# Design review: a nanobody against a Thermotoga ABC transporter ATP-binding protein

Target sequence: MKKSYGKKKKVLDGVSFSLEKGKSLGIVGQNSAGKTTLLKILATILKPDEGRLFLFEKNALKDLSYIRKRIAFVPEFPALLEELTVRENLLFFSRLRGVKMENFIVSELMLEPFMGTLVRNASKGVKQRTALAVALFGNPELLILDEPTSGLDVESASIVRSKLKRLKEEGITVIISSHIREDIEELCDEILVINGENGGDGFERDR

Starting nanobody: DVQLVESGGGLVQPGGSLRLSCAASESTFEIRAAAWYRQGPGEQRELVAVILNERTTSYADSVKGRFTISRDNAKNMVYLLMSNLRPEDTAVYYCNRFNAEPWGQGTQVTVSS

Backbone model:
């Protein structure tokens, strides 16, 4: 059974939660910076100023090498190589991470027609699915996605949601940030609201 | 498509309580995930509470412990029970299927001594 904590200073304060293995969490609310900061802390890309983070029943801040091998993070705007094709990006990032490109993942994300397309010329939907494929080649136990379907056409969003649903059914733990109803209704077992420092009630954020 | 309609707002004193109600404009439409939002004067609409089902709820930090979102599946209704109200809670409150058009007219809650 897996448990996670998150804590922040100015962007997030007093955030605390846990998520069981194989469950999904939707992070919602007005504070876009707070949501992204929380996701990066959970992905061990940022360190919290205070608090504890337990992933896979381990103190993540003390065992980063073990933890990072089991986590994948997909940002809203992936840093793909714009001057290379989809295929070349898949191969490059697979080799960089020491994992194999898996054809069934490419197929499930409907990337075959776009393998020869320069990423610079690809739609946001194709770019996002390419980044998700790269993340999945490492067989993560925890998949963290920042606005995974934002700005995608209906078909691309459906492809991403279908893949995430399948991953959940396979026991993968999923955390997303989203403002999109279909993501919340179709993908999330639990919800965390993050409104951040603009809470307006005179909370300690006015310093 | 289907609009959620808010009711139950009003004028209350600080420390008071109100219960807001939310119903679908078409009685045969099953409300699934639902949320309450609020928008104060000159402010952006903010998410206050979310309910996925009877047991899965979440709240903005500013209202935790004071507000309770709930649903009655038999009546196909969603509620927001607001307790210990503060002047800062003054806003137009909206019920929605989570950032989905169309939005209702909202219901005004005013907390003033």
């Amino acid at each position: 059974m897996k448990k996670s904590y998150g804590k922040k200073k100015k962007v997030l304060d007093g955030v605390s939660f846990s998520l069981e293995k194989g469950k999904s969490l939707g992070i919602v609310g007005q504070n876009s910076a707070g949501k992204t900061t929380l996701l990066k802390i959970l992905a061990t890309i940022l360190k919290p100023d205070e608090g504890r983070l337990f992933l896979f029943e381990k103190n993540a801040l003390k065992d980063l090498s073990y933890i990072r091998k089991r986590i994948a993070f997909v940002p809203e705007f992936p840093a793909l190589l714009e001057e290379l094709t989809v295929r070349e990006n898949l191969l490059f990032f697979s080799r960089l991470r020491g994992v194999k490109m898996e054809n069934f993942i490419v197929s499930e994300l409907m990337l075959e027609p776009f393998m020869g397309t320069l990423v610079r010329n690809a739609s946001k939907g194709v770019k996002q699915r390419t980044a998700l494929a790269v993340a999945l080649f490492g067989n993560p136990e925890l998949l963290i996605l920042d606005e995974p379907t934002s700005g995608l056409d209906v078909e691309s969003a459906s492809i991403v949601r279908s893949k995430l649903k399948r991953l959940k059914e396979e026991g993968i733990t999923v955390i997303i940030s989203s403002h999109i109803r279909e993501d919340i209704e179709e993908l999330c077992d639990e919800i965390l609201v993050i409104n951040g420092e603009n809470g307006g009630d005179g909370f300690e954020r006015d310093r | 498509d289907v609009q959620l309609v808010e009711s139950g707002g009003g004028l209350v004193q600080p420390g008071g309580s109100l219960r807001l109600s939310c119903a679908a404009s078409e009685s045969t439409f099953e409300i699934r995930a639902a949320a309450w939002y609020r928008q104060g004067p000159g402010e952006q609409r903010e998410l206050v509470a979310v309910i996925l089902n009877e047991r899965t709820t979440s709240y903005a930090d500013s209202v935790k412990g004071r507000f309770t979102i709930s649903r009655d599946n038999a009546k196909n209704m969603v509620y927001l029970l607001m307790s210990n109200l503060r002047p800062e809670d003054t806003a137009v409150y909206y019920c929605n299927r989570f950032n989905a058009e169309p939005w209702g007219q909202g219901t005004q809650v005013t907390v003033s001594s």

The site on this ATP-binding protein combined a strand surface (Val28, Ile191, Val193), a helix (Arg181, Ile184, Glu185) and neighbouring loops. The nanobody's CDR2 and framework lay against the strands, CDR1 met the helix, and CDR3 reached between target Val28 and the helix. Residues are numbered sequentially along each chain, without an antibody numbering scheme. All structures and effects on binding were computed, and none has been tested experimentally.

## CDR2 and CDR3 across the hydrophobic surface

The first variant put methionine in place of Val50, a CDR2 residue that rested against target Ile191. The predicted outcome was essentially no change in affinity. Methionine reached target Ile184 as well as Ile191, but the extra contact apparently offered no net benefit, and valine stayed.

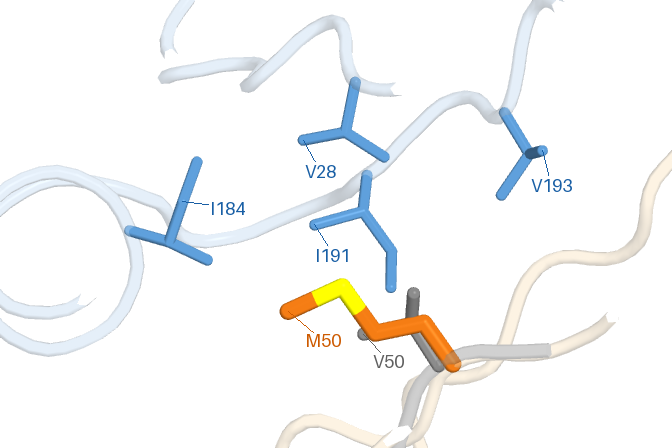
Methionine (orange) in place of Val50 (gray), with target Val28, Ile184, Ile191 and Val193 in blue. Each close-up shows one of several predicted models, with close polar atoms joined by dashes; the discussion ignores those that don't recur across predictions.

In CDR3, phenylalanine was tried in place of Ala100, which only grazed target Arg181. The bottom line was much poorer predicted binding. The complex could not be modelled reliably, so it is only an inference that this edge of the interface lacked room for a ring.

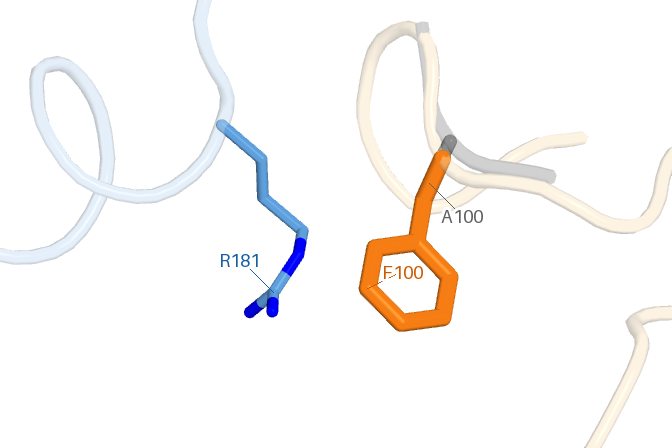
Phenylalanine in place of Ala100, beside target Arg181.

Another CDR3 swap put tryptophan in place of Phe98, whose ring nestled among target Val28, His179, Ile180, Arg181 and Ile184. With the parent sequence as the baseline, it sharply lowered predicted affinity. Tryptophan no longer touched His179 or Ile180, and nanobody Ser58 and Asn99 lost their hydrogen bonds to the target backbone at Val193 and His179, respectively. The larger ring probably fitted badly enough to shift the whole nanobody.

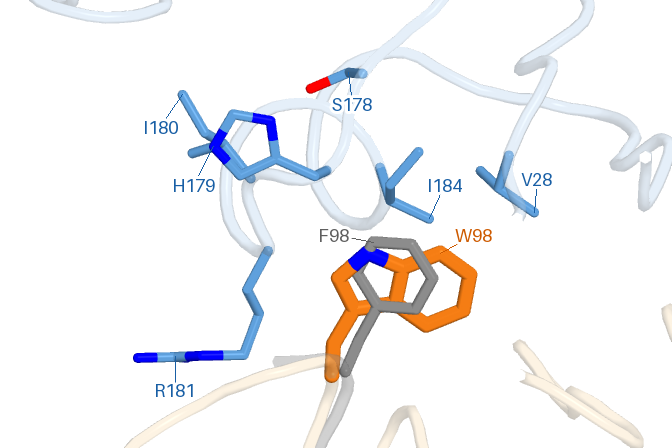
Tryptophan in place of Phe98, among target Val28, His179, Ile180, Arg181 and Ile184.

## The helix and its adjoining loop

Lysine went in place of Ala33, a CDR1 residue lying against target Glu185. The prediction was a large loss of affinity, and no dependable binding geometry emerged. Although lysine can pair with glutamate, its charge may have been poorly accommodated so near the target's positive Arg181 and nonpolar Ile184.

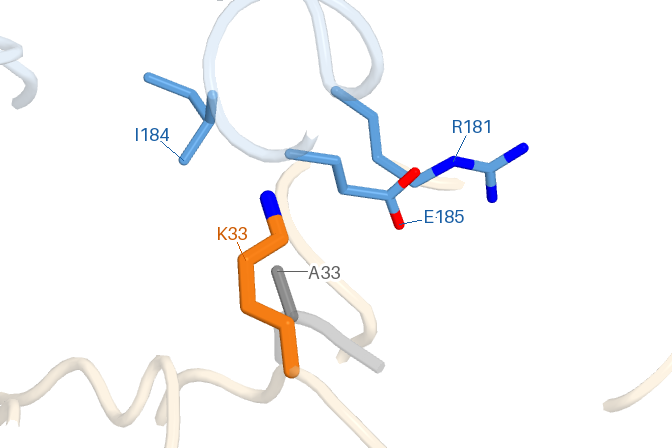
Lysine in place of Ala33, with target Arg181, Ile184 and Glu185.

The next variant had isoleucine in place of Leu52, which contacted target Cys188 and Ile191 from CDR2. On balance, modelled binding was about the same. Isoleucine kept Ile191 and exchanged Cys188 for Ile184, plausibly an even trade between hydrophobic side chains of equal size. The parent sequence kept leucine.

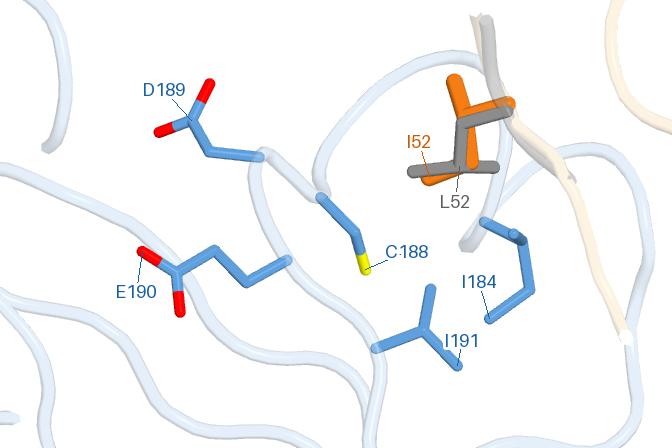
Isoleucine in place of Leu52, near target Ile184, Cys188 and Ile191.

## The strand edge and the CDR3 pocket

Valine was tried in place of Tyr59, a CDR2 residue in marginal contact with target Val193. Relative to the parent sequence, this swap raised predicted affinity, and it was carried forward.

Valine itself still only brushed Val193, and the changes appeared elsewhere. Nanobody Ala33 and Leu47 gained backbone hydrogen bonds to target Glu185 and Gln30, respectively, and nanobody Val50 met target Val193, while nanobody Ser58 lost its hydrogen bond to the backbone of target Ile191. The benefit was probably indirect, arising from a small change in how the nanobody sat.

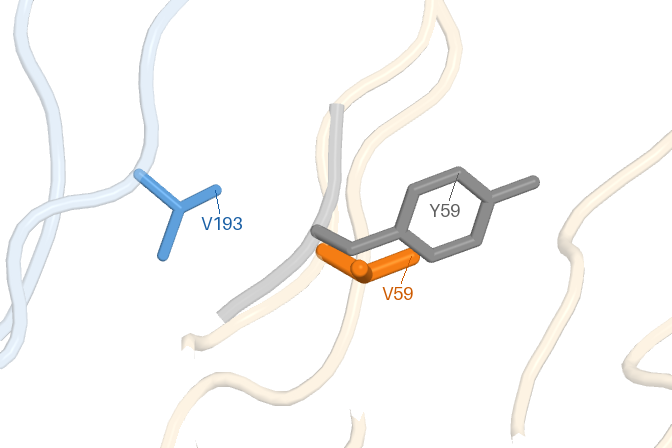
Valine in place of Tyr59, beside target Val193.

On this new parent sequence, tyrosine went in place of Phe98, adding a hydroxyl to the ring that sat between target Val28, Ile184 and the His179 to Arg181 stretch. The predicted result was a large loss of affinity. Tyrosine formed a hydrogen bond to the backbone of target Ser178 but lost contact with Ile180. The new bond seemingly could not repay the cost of burying a polar group and disturbing a close fit.

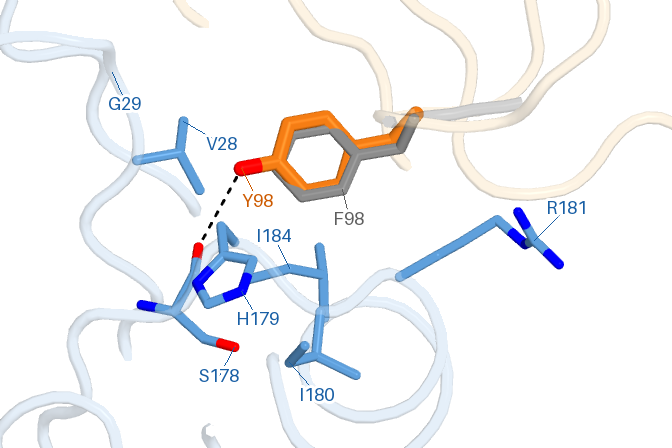
Tyrosine in place of Phe98, with target Val28, Ser178, His179, Ile180 and Ile184.

Phenylalanine was then put in place of Ser58, a CDR2 residue that lay along target Ile191, Leu192 and Val193 and hydrogen-bonded to the Val193 backbone. The upshot was far poorer predicted binding. No trustworthy model of the complex resulted, but the swap removed the bonding hydroxyl and probably forced too much bulk against the strand.

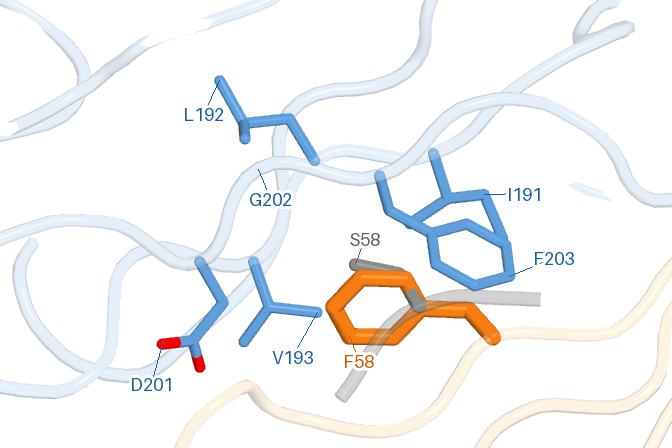
Phenylalanine in place of Ser58, near target Ile191, Leu192, Val193 and Phe203.

Nearby in CDR2, methionine went in place of Thr56, which touched target Glu190. Compared with the parent sequence, the variant had much lower computed affinity. Methionine kept that contact and nanobody Leu52 also reached Glu190, but the backbone hydrogen bond between nanobody Ala33 and target Glu185 disappeared. A long, flexible side chain may have supported the loop less well than threonine, though these modest changes do not fully explain so large a drop.

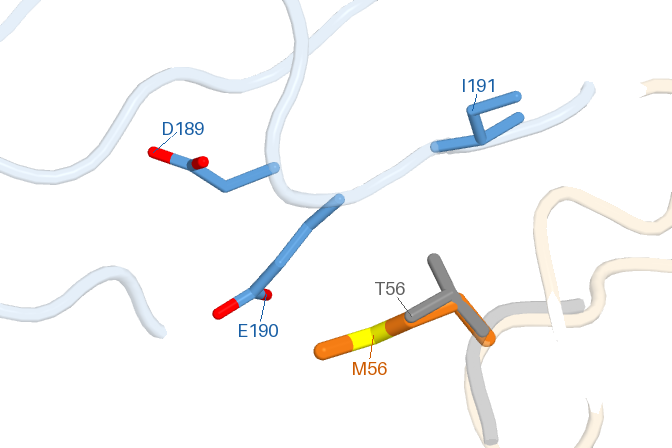
Methionine in place of Thr56, with target Asp189, Glu190 and Ile191.

## Around target Ile184 and Ile191

Asparagine was tried in place of Leu52, which in this parent sequence touched target Ile184, Cys188 and Ile191. The predicted outcome was a loss of affinity. Asparagine stayed against Ile184 and hydrogen-bonded to its backbone, but gave up Cys188 and Ile191. Since isoleucine had been tolerated, nonpolar packing appeared to matter more here than an added hydrogen bond.

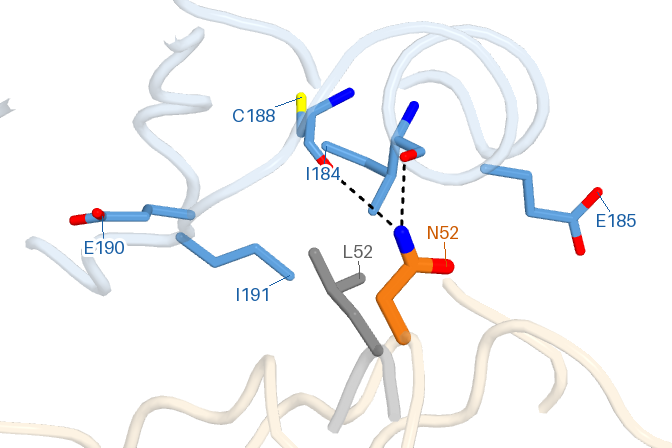
Asparagine in place of Leu52, near target Ile184, Cys188 and Ile191.

In CDR3, glutamine went in place of Phe98, the ring enclosed by target Val28, His179, Ile180, Arg181 and Ile184. The bottom line was far weaker expected binding, without a credible bound arrangement. A flexible polar side chain presumably could not fill this largely hydrophobic pocket. Taken with tryptophan and tyrosine, it suggested that both the shape and the nonpolar character of phenylalanine mattered.

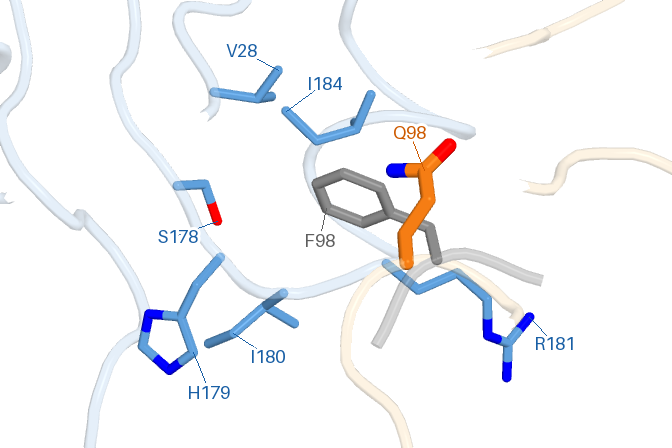
Glutamine in place of Phe98, among target Val28, His179, Ile180, Arg181 and Ile184.

Another variant carried arginine in place of Ser58, the small residue that lay beside target Ile191 and Leu192 and bonded to the Val193 backbone. Against the parent baseline, it greatly reduced predicted affinity. The nanobody could not be placed with any certainty. Arginine and phenylalanine differ widely in chemistry, so their shared bulk and the missing hydroxyl were the likely causes.

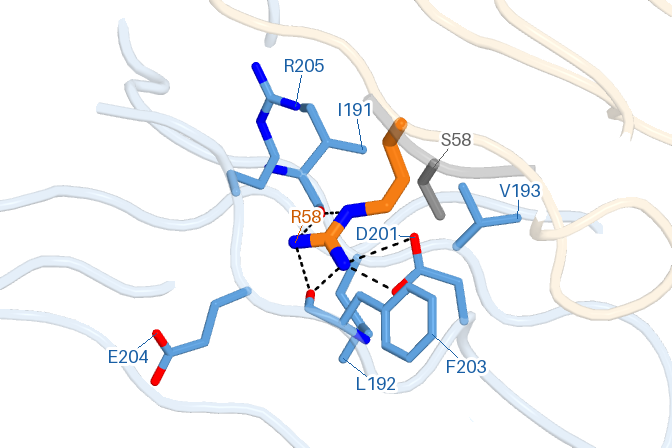
Arginine in place of Ser58, near target Ile191, Leu192, Val193 and Asp201.

Arginine was also tried in place of Leu52, on the patch formed by target Ile184, Cys188 and Ile191. The computed outcome was a steep loss of affinity, and the model was too uncertain to assign contacts. Despite the target's nearby acidic residues, this patch seemed to prefer a compact hydrophobic partner.

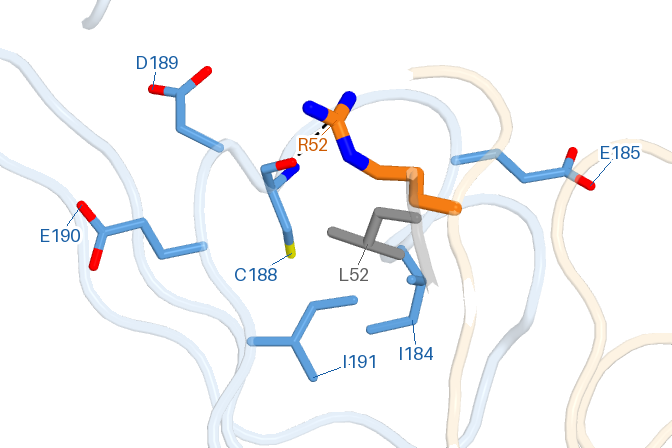
Arginine in place of Leu52, with target Ile184, Glu185, Cys188, Asp189, Glu190 and Ile191.

## Around target Arg181, Glu185 and Glu190

Lysine went in place of Arg97, a CDR3 residue that leaned on target Arg181 despite their like charges. The net result was poorer predicted binding. Lysine made only glancing contact with target Arg181 and Glu185. The swap kept the positive charge while losing the packing, which arginine's flat guanidinium group may have been better shaped to provide.

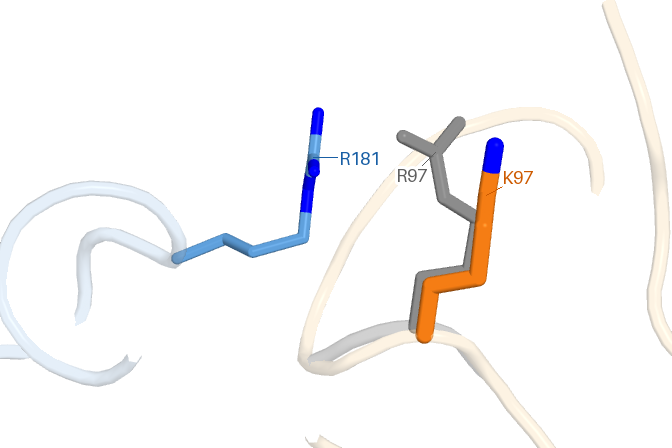
Lysine in place of Arg97, beside target Arg181.

In CDR1, leucine was put in place of Ala33, which touched target Glu185 and formed a backbone hydrogen bond with it. With the parent sequence as the baseline, the swap raised predicted affinity, and it was kept.

Leucine spread across target Arg181, Ile184 and Glu185. The backbone hydrogen bond was gone, nanobody Arg32 lost its packing and salt bridge with Glu185, and nanobody Leu52 no longer touched Ile184. Covering the helix with a nonpolar side chain apparently outweighed those losses, since even charged residues offer carbon-rich stems to pack against. It also suggested that lysine's difficulty here had been charge more than size.

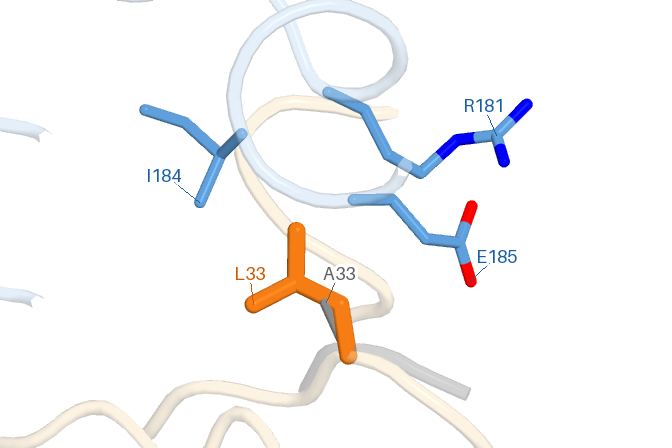
Leucine in place of Ala33, with target Arg181, Ile184 and Glu185.

With Leu33 and Val59 in the parent sequence, lysine was tried in place of Thr56, which rested on target Glu190. The prediction was a loss of affinity. Lysine formed a salt bridge with Glu190 and nanobody Leu52 also met that residue, but framework Arg45 lost its backbone hydrogen bond to target Gln30. As with methionine, a longer side chain may have nudged the nanobody out of position, at a cost the salt bridge did not cover.

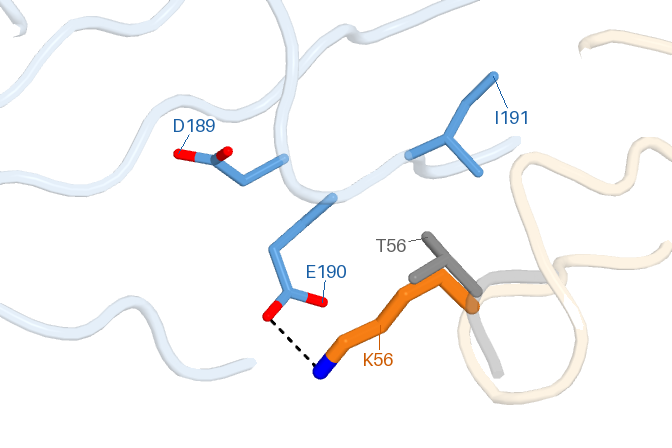
Lysine in place of Thr56, with target Asp189, Glu190 and Ile191.

## The whole interface

The best design carried leucine in place of Ala33 and valine in place of Tyr59. Its predicted binding was far better than that of the starting nanobody, and its interface was modelled with confidence.

Final nanobody: DVQLVESGGGLVQPGGSLRLSCAASESTFEIRLAAWYRQGPGEQRELVAVILNERTTSVADSVKGRFTISRDNAKNMVYLLMSNLRPEDTAVYYCNRFNAEPWGQGTQVTVSS

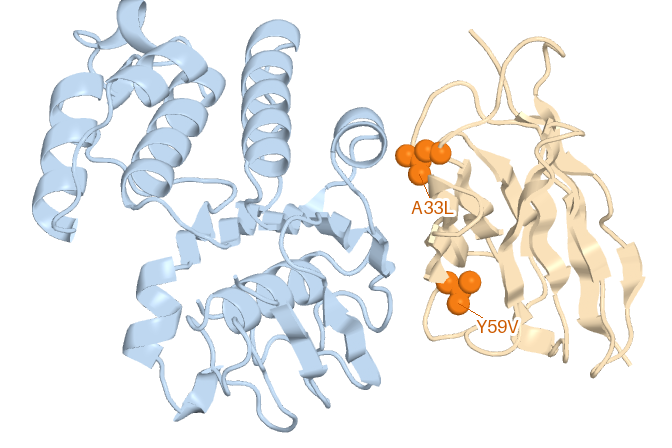
The final complex, with the target pale blue, the nanobody pale orange and the side chains changed from the start as orange spheres.

The predictions favored a binder built around Phe98 in the pocket between target Val28 and the helix, with a small hydrogen-bonding Ser58 against the strand at target Val193. They preferred medium-sized hydrophobic side chains around these anchors: leucine at nanobody position 33, leucine or isoleucine at 52, and valine or methionine at 50. Threonine at 56 and arginine at 97 fared better than their replacements, and valine at 59 seemed to help indirectly. Nanobody Arg45, Leu47 and Asn99 supplied hydrogen bonds but were never varied.

The predictions argued against bulk at binder positions 58 and 100, long side chains at 56, a larger or more polar residue at 98, lysine at 33, and polar or positive residues at 52. They did not reward a new hydrogen bond or salt bridge that came at the expense of the existing fit.